The target is a DUF922 domain-containing protein from the Chryseobacterium group, or possibly one domain of it. The site combines a stretch of beta sheet with a neighbouring helical surface.

Target sequence: MKYKLTIIIFFITFFSYSQTIEWKPDFKLQKKDFQGKIPDNTIDHAGTAYNIGYETISNSIWTGRMKIRTYAIFDKSLSWLNEAFYTDDLLNHEQKHFDIAQVFAYKLQNLINKEIKNSEDFSLKFSSLNKLIGDECLSFQEKYDTETDHGTILEVQKKYDKIIEELLKENSNTKD

Starting minibinder, 63 residues: SPLTEEEIVARLRSLAEEAAEALRRGDLRELGKALARMIKAADGKLRIYEQGNTLFVYWTPAD

This is the structural model for those sequences.
Amino acid sequence: MKYKLTIIIFFITFFSYSQTIEWKPDFKLQKKDFQGKIPDNTIDHAGTAYNIGYETISNSIWTGRMKIRTYAIFDKSLSWLNEAFYTDDLLNHEQKHFDIAQVFAYKLQNLINKEIKNSEDFSLKFSSLNKLIGDECLSFQEKYDTETDHGTILEVQKKYDKIIEELLKENSNTKD
Amino acid sequence: SPLTEEEIVARLRSLAEEAAEALRRGDLRELGKALARMIKAADGKLRIYEQGNTLFVYWTPAD
């Protein structure tokens, strides 16, 4: 199928209920957070469904300002883990997929802060910025899996653990 | 003249369909317009993300 169904979920009487976890600096994913079905015909031991989400913080009618917050999300219902192959190293590898998404959420946030002040800026610029950062995130994620051999090359995994930690620190600060 | 929650949901659904169509054809300008209209139409908190070729839109009314 060349096009996947767009899914729209509305919870009118509740706060947004989703199968997602928002990234937090001290939060660690647990096995129980991987609630998805193991795909048929996979040789992989786990899969992490991450993305960069955004939400409106404010939309001032007086100034025309639009403030958007970005953050990495983890989708529990689309993420899966084969318990037969569970190790702490496997969970750490999957945690880094989520952490990488947050690196790029920070990068997107920094671009939004510079480029998008109001609704017109958003209309003209957001989708291109989001695609640019999303493509860069995907490229980094693919390199990460390729070089670590999906986390099985522990020496390389440890190098990435440090690289990702440094990237989180470097990109988490908003510059004037 | 304020919109009901049902009217907001109907508008958001229509705009999300426009955004999904724009995303499918790679029309980033139309995608940006549809997304901006969704933000303006939502009286409340709007959360959006893309997974594959699917656009996920979550809305909660304002307090």

At the start, the binder's first strand pairs with the target's sheet through backbone hydrogen bonds to Y54 and T56, while its second helix lies against target F122, F126 and S127. All structures and binding effects here are computed rather than measured, so they may be mistaken. Each variant makes one swap in the incumbent, the best design so far, and is compared with it. Swapped positions always belong to the binder.

The first swap is R to I at position 24, in the first helix, where arginine rests against target Y3. This is predicted to be damaging. The variant cannot be placed reliably on the target, so the reason is a guess: isoleucine is shorter and less suited to helices, and may not reach the tyrosine.

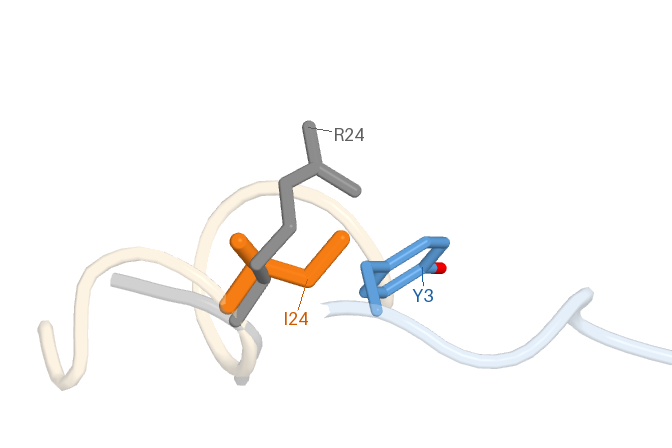
R to I at position 24 near target Y3, overlaid on the incumbent's pose, with the old side chain gray, the new one orange and target residues blue. Here and below, any dashes link polar atoms that lie close in one sampled model; only those that persist from model to model count as bonds in the text.

Y to P at position 58 changes a second-strand tyrosine that only grazes target S16 and Y17. The variant is expected to be a weaker binder, and its binding mode is uncertain. Proline lacks the backbone NH used in strand pairing, so it may disturb the binder's own sheet.

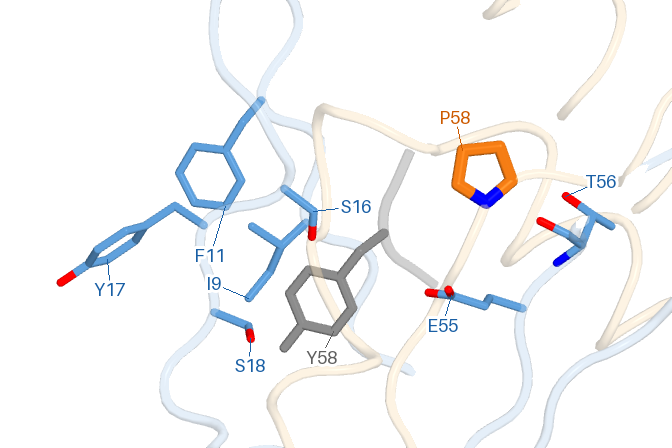
Y to P at position 58, overlaid on the incumbent's pose, with target residues including S16 and Y17.

In the second helix, R to F at position 29 replaces an arginine in light contact with target S123 and L124. The swap is predicted to be damaging. No dependable complex emerges, but a charged side chain plausibly suits this interface rim better than a hydrophobic ring.

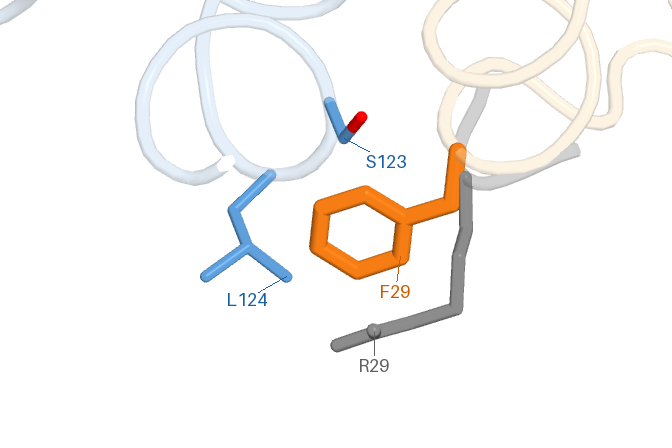
R to F at position 29, overlaid on the incumbent's pose beside target S123 and L124.

P to I at position 61 alters the far end of the second strand, where proline brushes target F11. A weaker binder is expected, with no clear placement on the target. So faint a contact hardly explains the result, and proline's restraint of the backbone may matter more.

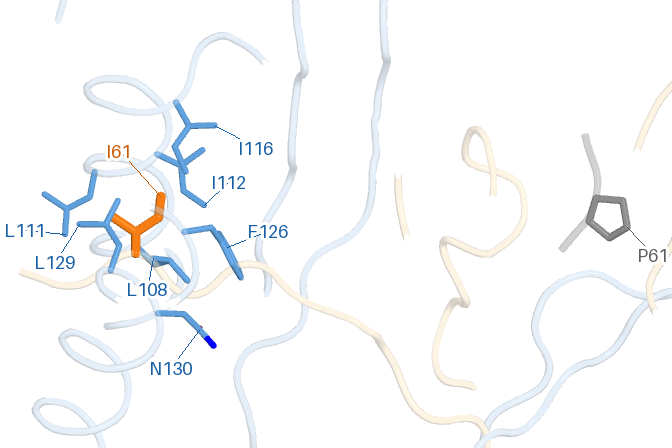
P to I at position 61, overlaid on the incumbent's pose, with target residues including I112, I116 and F126.

L to H at position 46 falls in the first strand, where the leucine's backbone pairs with that of target T56. The prediction is that this is damaging, and the new contacts cannot be read with confidence. Histidine could make the same backbone bond, so its polar ring may be upsetting the packing that holds the strand in place.

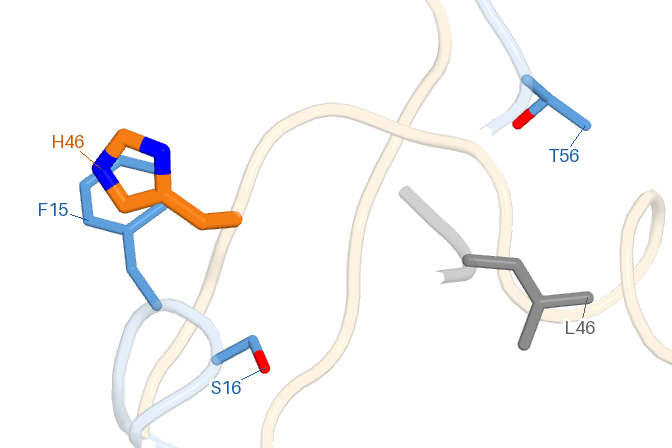
L to H at position 46, overlaid on the incumbent's pose with target F15, S16 and T56.

D to L at position 63 changes the binder's C-terminal residue, which has no lasting contact with the target. This is predicted to be tolerated, with little change either way. Leucine finds no steady partner either, probably because the tail is loose. The starting design remains the incumbent.

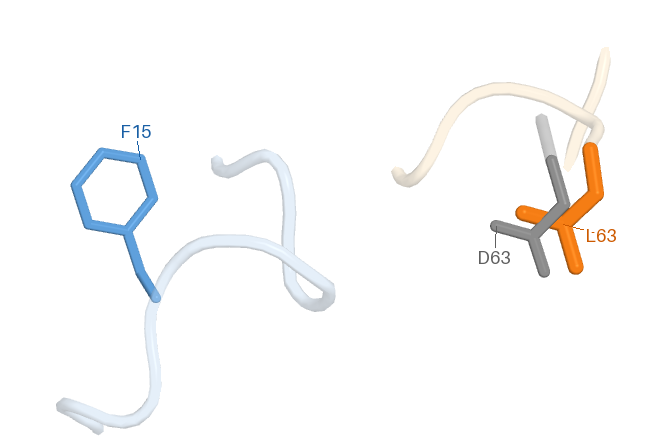
D to L at position 63, shown with target F15.

G to W at position 32 sits in the second helix, where the glycine backbone hydrogen-bonds to target S127. The variant is expected to be a weaker binder and has no trustworthy bound arrangement. Glycine probably lets the binder and target helices approach closely, leaving no room for tryptophan.

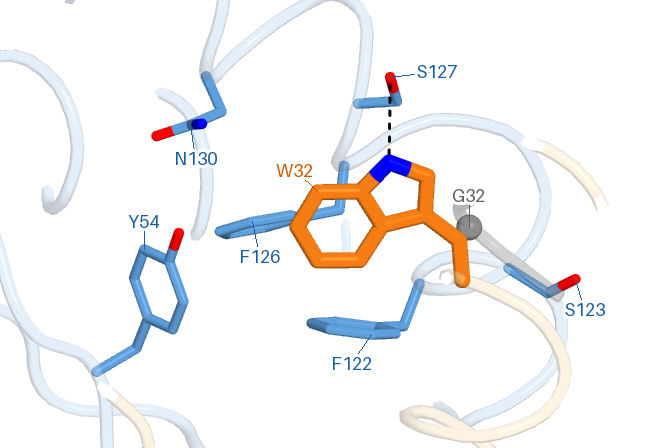
G to W at position 32 among target residues including S123, F126 and S127.

Q to R at position 51 affects the end of the first strand, where glutamine hydrogen-bonds to target N51 and leans on L78. The swap is predicted to be advantageous and joins the incumbent. Arginine keeps the L78 contact, reaches target A49 and hydrogen-bonds to the backbone of target Y50. Its longer reach seems to outweigh the loss of packing elsewhere, between binder R47 and target E55 and between binder Y49 and target T20.

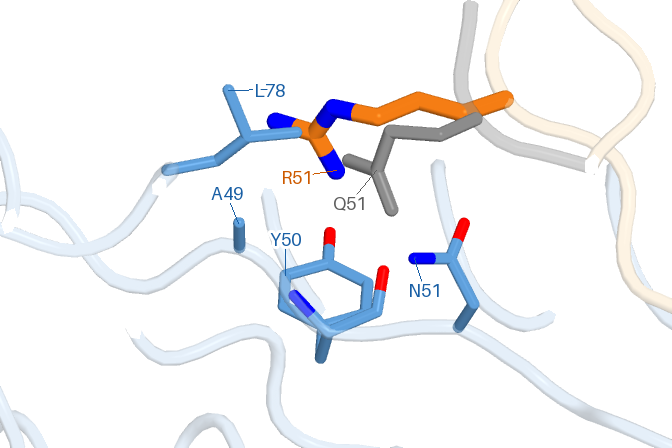
Q to R at position 51 with target A49, Y50, N51 and L78.

R to K at position 13 exchanges positive side chains in the first helix, where arginine skims target I7 and I9. It is predicted to be tolerated without a real gain, so the incumbent stays. Lysine settles against I7, and the two long, flexible residues probably do much the same job.

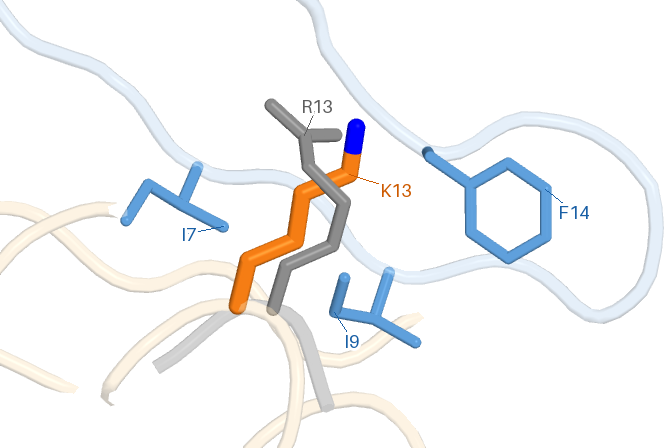
R to K at position 13 with target I7, I9 and F14.

Further along that helix, A to W at position 20 replaces an alanine nestled against target L5. This variant is expected to be a weaker binder. Its position on the target is unresolved, though a space that fits a methyl group may simply be too small for an indole ring.

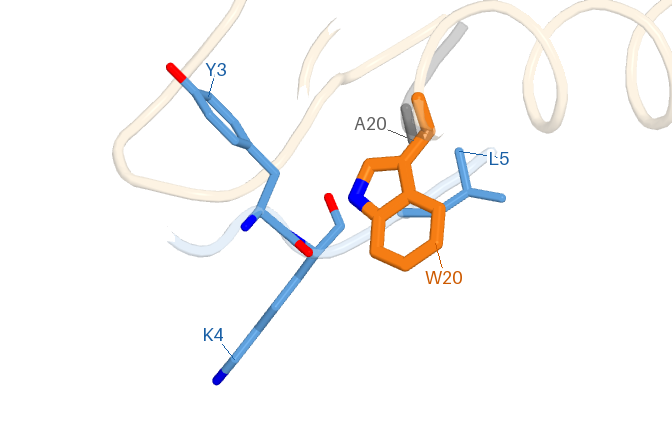
A to W at position 20 beside target Y3, K4 and L5.

P to A at position 61 returns to the proline that lightly touches target F11. The swap is predicted to be severely damaging, and no reliable complex results. Since both alanine and the bulkier isoleucine lose out here, proline's backbone geometry is a likelier explanation than side-chain size.

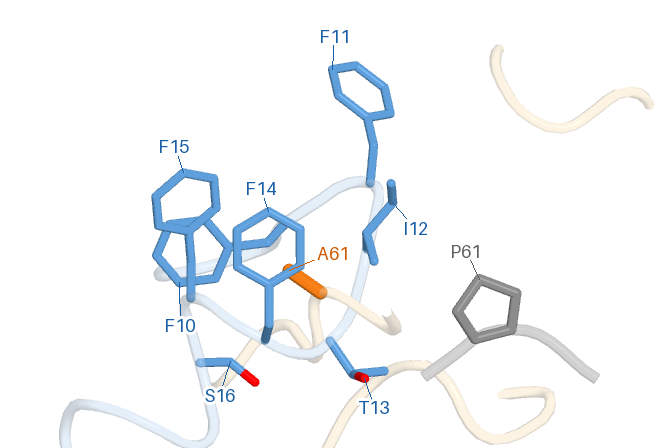
P to A at position 61, overlaid on the incumbent's pose with target F10 through S16.

K to E at position 40 reverses a charge late in the second helix, where lysine just reaches target N59. The variant is expected to be a stronger binder and becomes the incumbent, keeping R51. Glutamate hydrogen-bonds to target S119. A carboxylate is a good acceptor for serine, so the gain plausibly comes from replacing a glancing contact with a defined polar one.

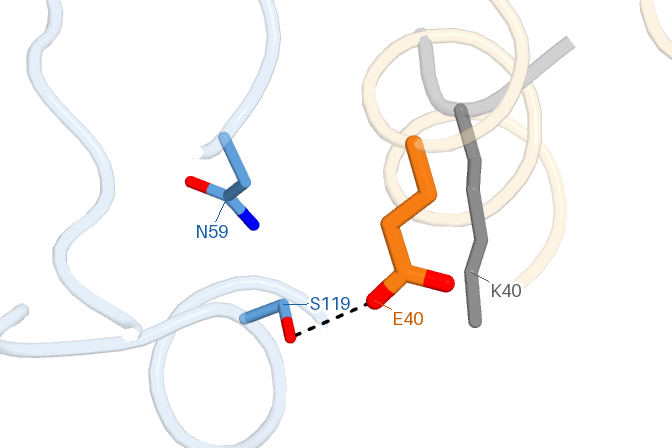
K to E at position 40 with target N59 and S119.

I to D at position 48 lies in the middle of the first strand, where isoleucine both pairs with the backbone of target Y54 and packs against that residue. A much weaker binder is expected, with no convincing placement. Aspartate is a poor strand former, and it would probably bury a charge where there was hydrophobic packing.

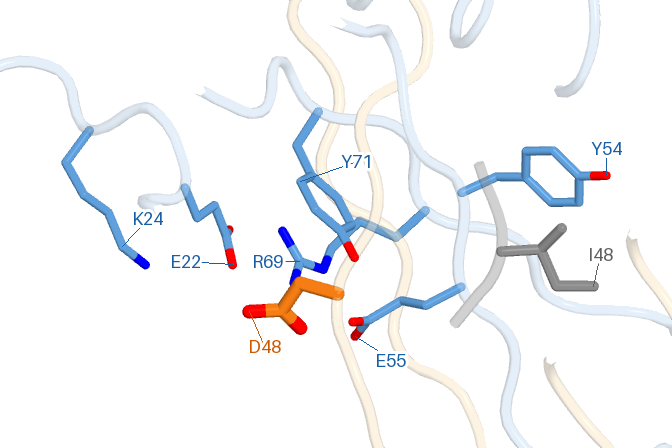
I to D at position 48, overlaid on the incumbent's pose, with target residues including Y54, E55 and Y71.

I to M at position 48 replaces the same isoleucine, with its backbone and packing contacts to target Y54. This is predicted to be advantageous and is carried forward with E40 and R51. Methionine preserves both interactions while the binder shifts on the target. Binder E50 gains a hydrogen bond to Y54 and binder R51 now rests on target N51, although binder P61 leaves target K4. A flexible hydrophobic side chain may let the strand seat better while still covering the tyrosine, as aspartate presumably cannot.

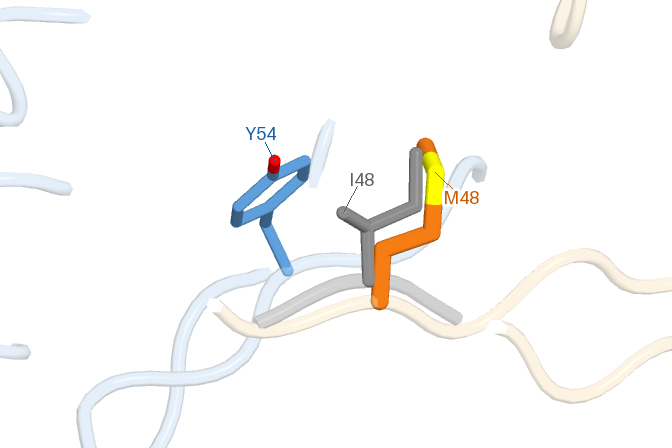
I to M at position 48 beside target Y54.

L to Y at position 31 changes a second-helix leucine lying against target S127. The swap is predicted to be highly damaging. Tyrosine makes only marginal contact with target Y54 and S127, binder L28 parts from target K131, and binder E50 loses its hydrogen bond to Y54. The larger, rigid ring apparently fits poorly and unsettles its neighbours.

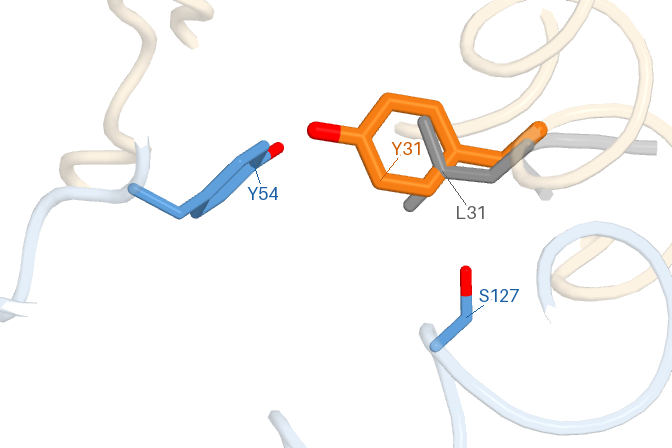
L to Y at position 31 with target Y54 and S127.

D to P at position 43 is in the loop between the second helix and the first strand, where aspartate has no consistent target partner. The result is expected to be a stronger binder, and it takes over as the incumbent. Proline has no steady partner either, so contacts do not explain the gain. It may stiffen the link between the two main binding elements.

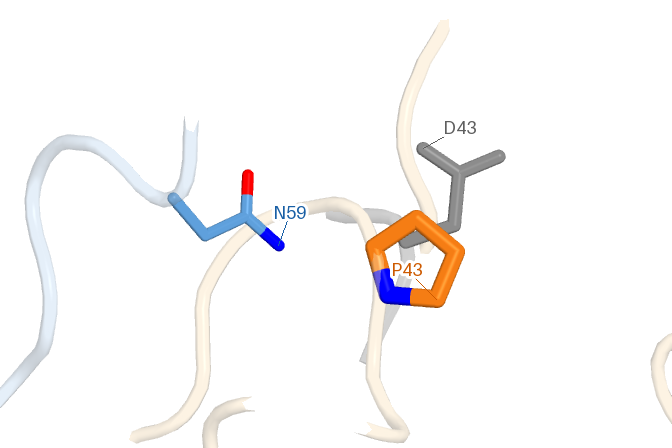
D to P at position 43, shown with target N59.

I to F at position 39 replaces a second-helix isoleucine tucked against target T56, M66 and F122. It is predicted to be tolerated, about level with the incumbent, and is not kept. Phenylalanine retains those contacts and adds target Y54, E55 and I68, but binder L46 loses its backbone hydrogen bonding to T56. The extra packing seems to be paid for in strand pairing.

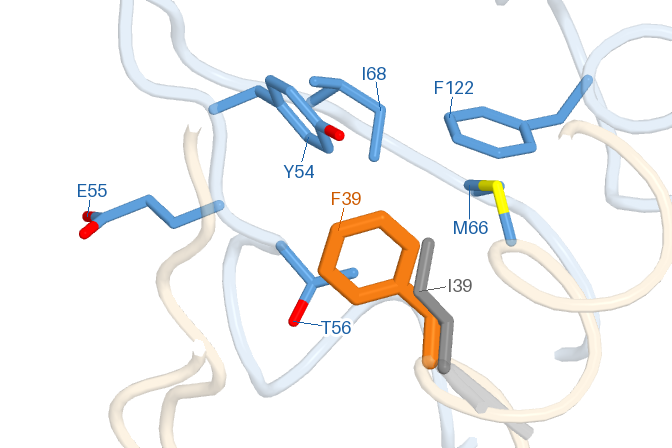
I to F at position 39 with target Y54, E55, T56, M66, I68 and F122.

L to R at position 35 changes a leucine on the same helix face that sits among target Y54, F122 and F126. This variant is expected to be a far weaker binder. Arginine still meets both phenylalanines and hydrogen-bonds to target Y54 and S127. Elsewhere, binder R47 gains contacts with target T20 and Y71, and binder T54 with target T6, while binder A36, I39 and K45 lose their packing against target S123, M66 and E55, respectively. The new bonds probably cannot repay the cost of burying a charge in this aromatic patch.

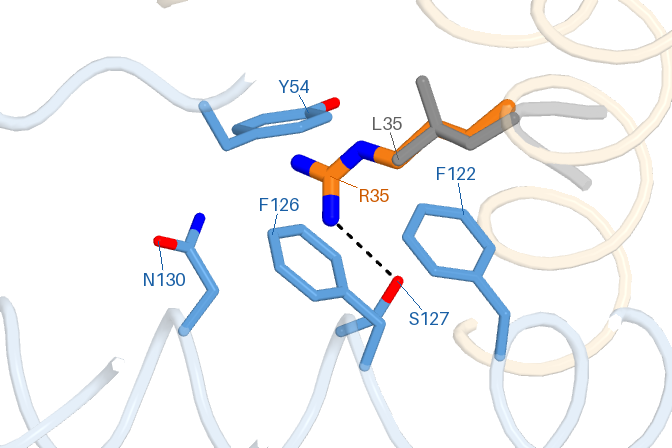
L to R at position 35 with target Y54, F122, F126, S127 and N130.

The best design overall carries K to E at position 40, D to P at position 43, I to M at position 48 and Q to R at position 51. It is expected to be a much stronger binder than the start, and its interface is modelled with confidence.

Final sequence: SPLTEEEIVARLRSLAEEAAEALRRGDLRELGKALARMIEAAPGKLRMYERGNTLFVYWTPAD

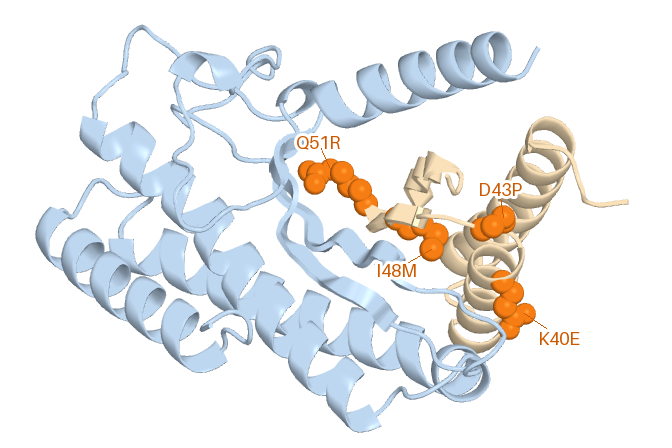
The whole final complex, with the target pale blue, the binder pale orange and side chains that differ from the start as orange spheres.

For this target, the predictions favor a binder that pairs a strand with the target's sheet and lays a helix over the adjoining aromatic patch. On the strand, they favor backbone bonds from binder positions 46 and 48 to target T56 and Y54, with hydrophobic side chains at both: leucine at 46 and methionine at 48. On the helix, they favor leucines at 31 and 35, tiny glycine at 32 against target S127, and a hydrophobic residue at 39, where phenylalanine offers nothing over isoleucine. Binder L28 and A36 complete that face, though neither is varied here.

Polar side chains are predicted to help around this core, with binder E40 reaching target S119, E50 reaching target Y54, and R51 reaching target Y50 and N51. Proline is favored at 43 and 61, but not within the strand at 58. The predictions argue against charge at 35 or 48, histidine at 46, large rings at 20, 31 or 32, and the hydrophobic replacements tried for the arginines at 24 and 29.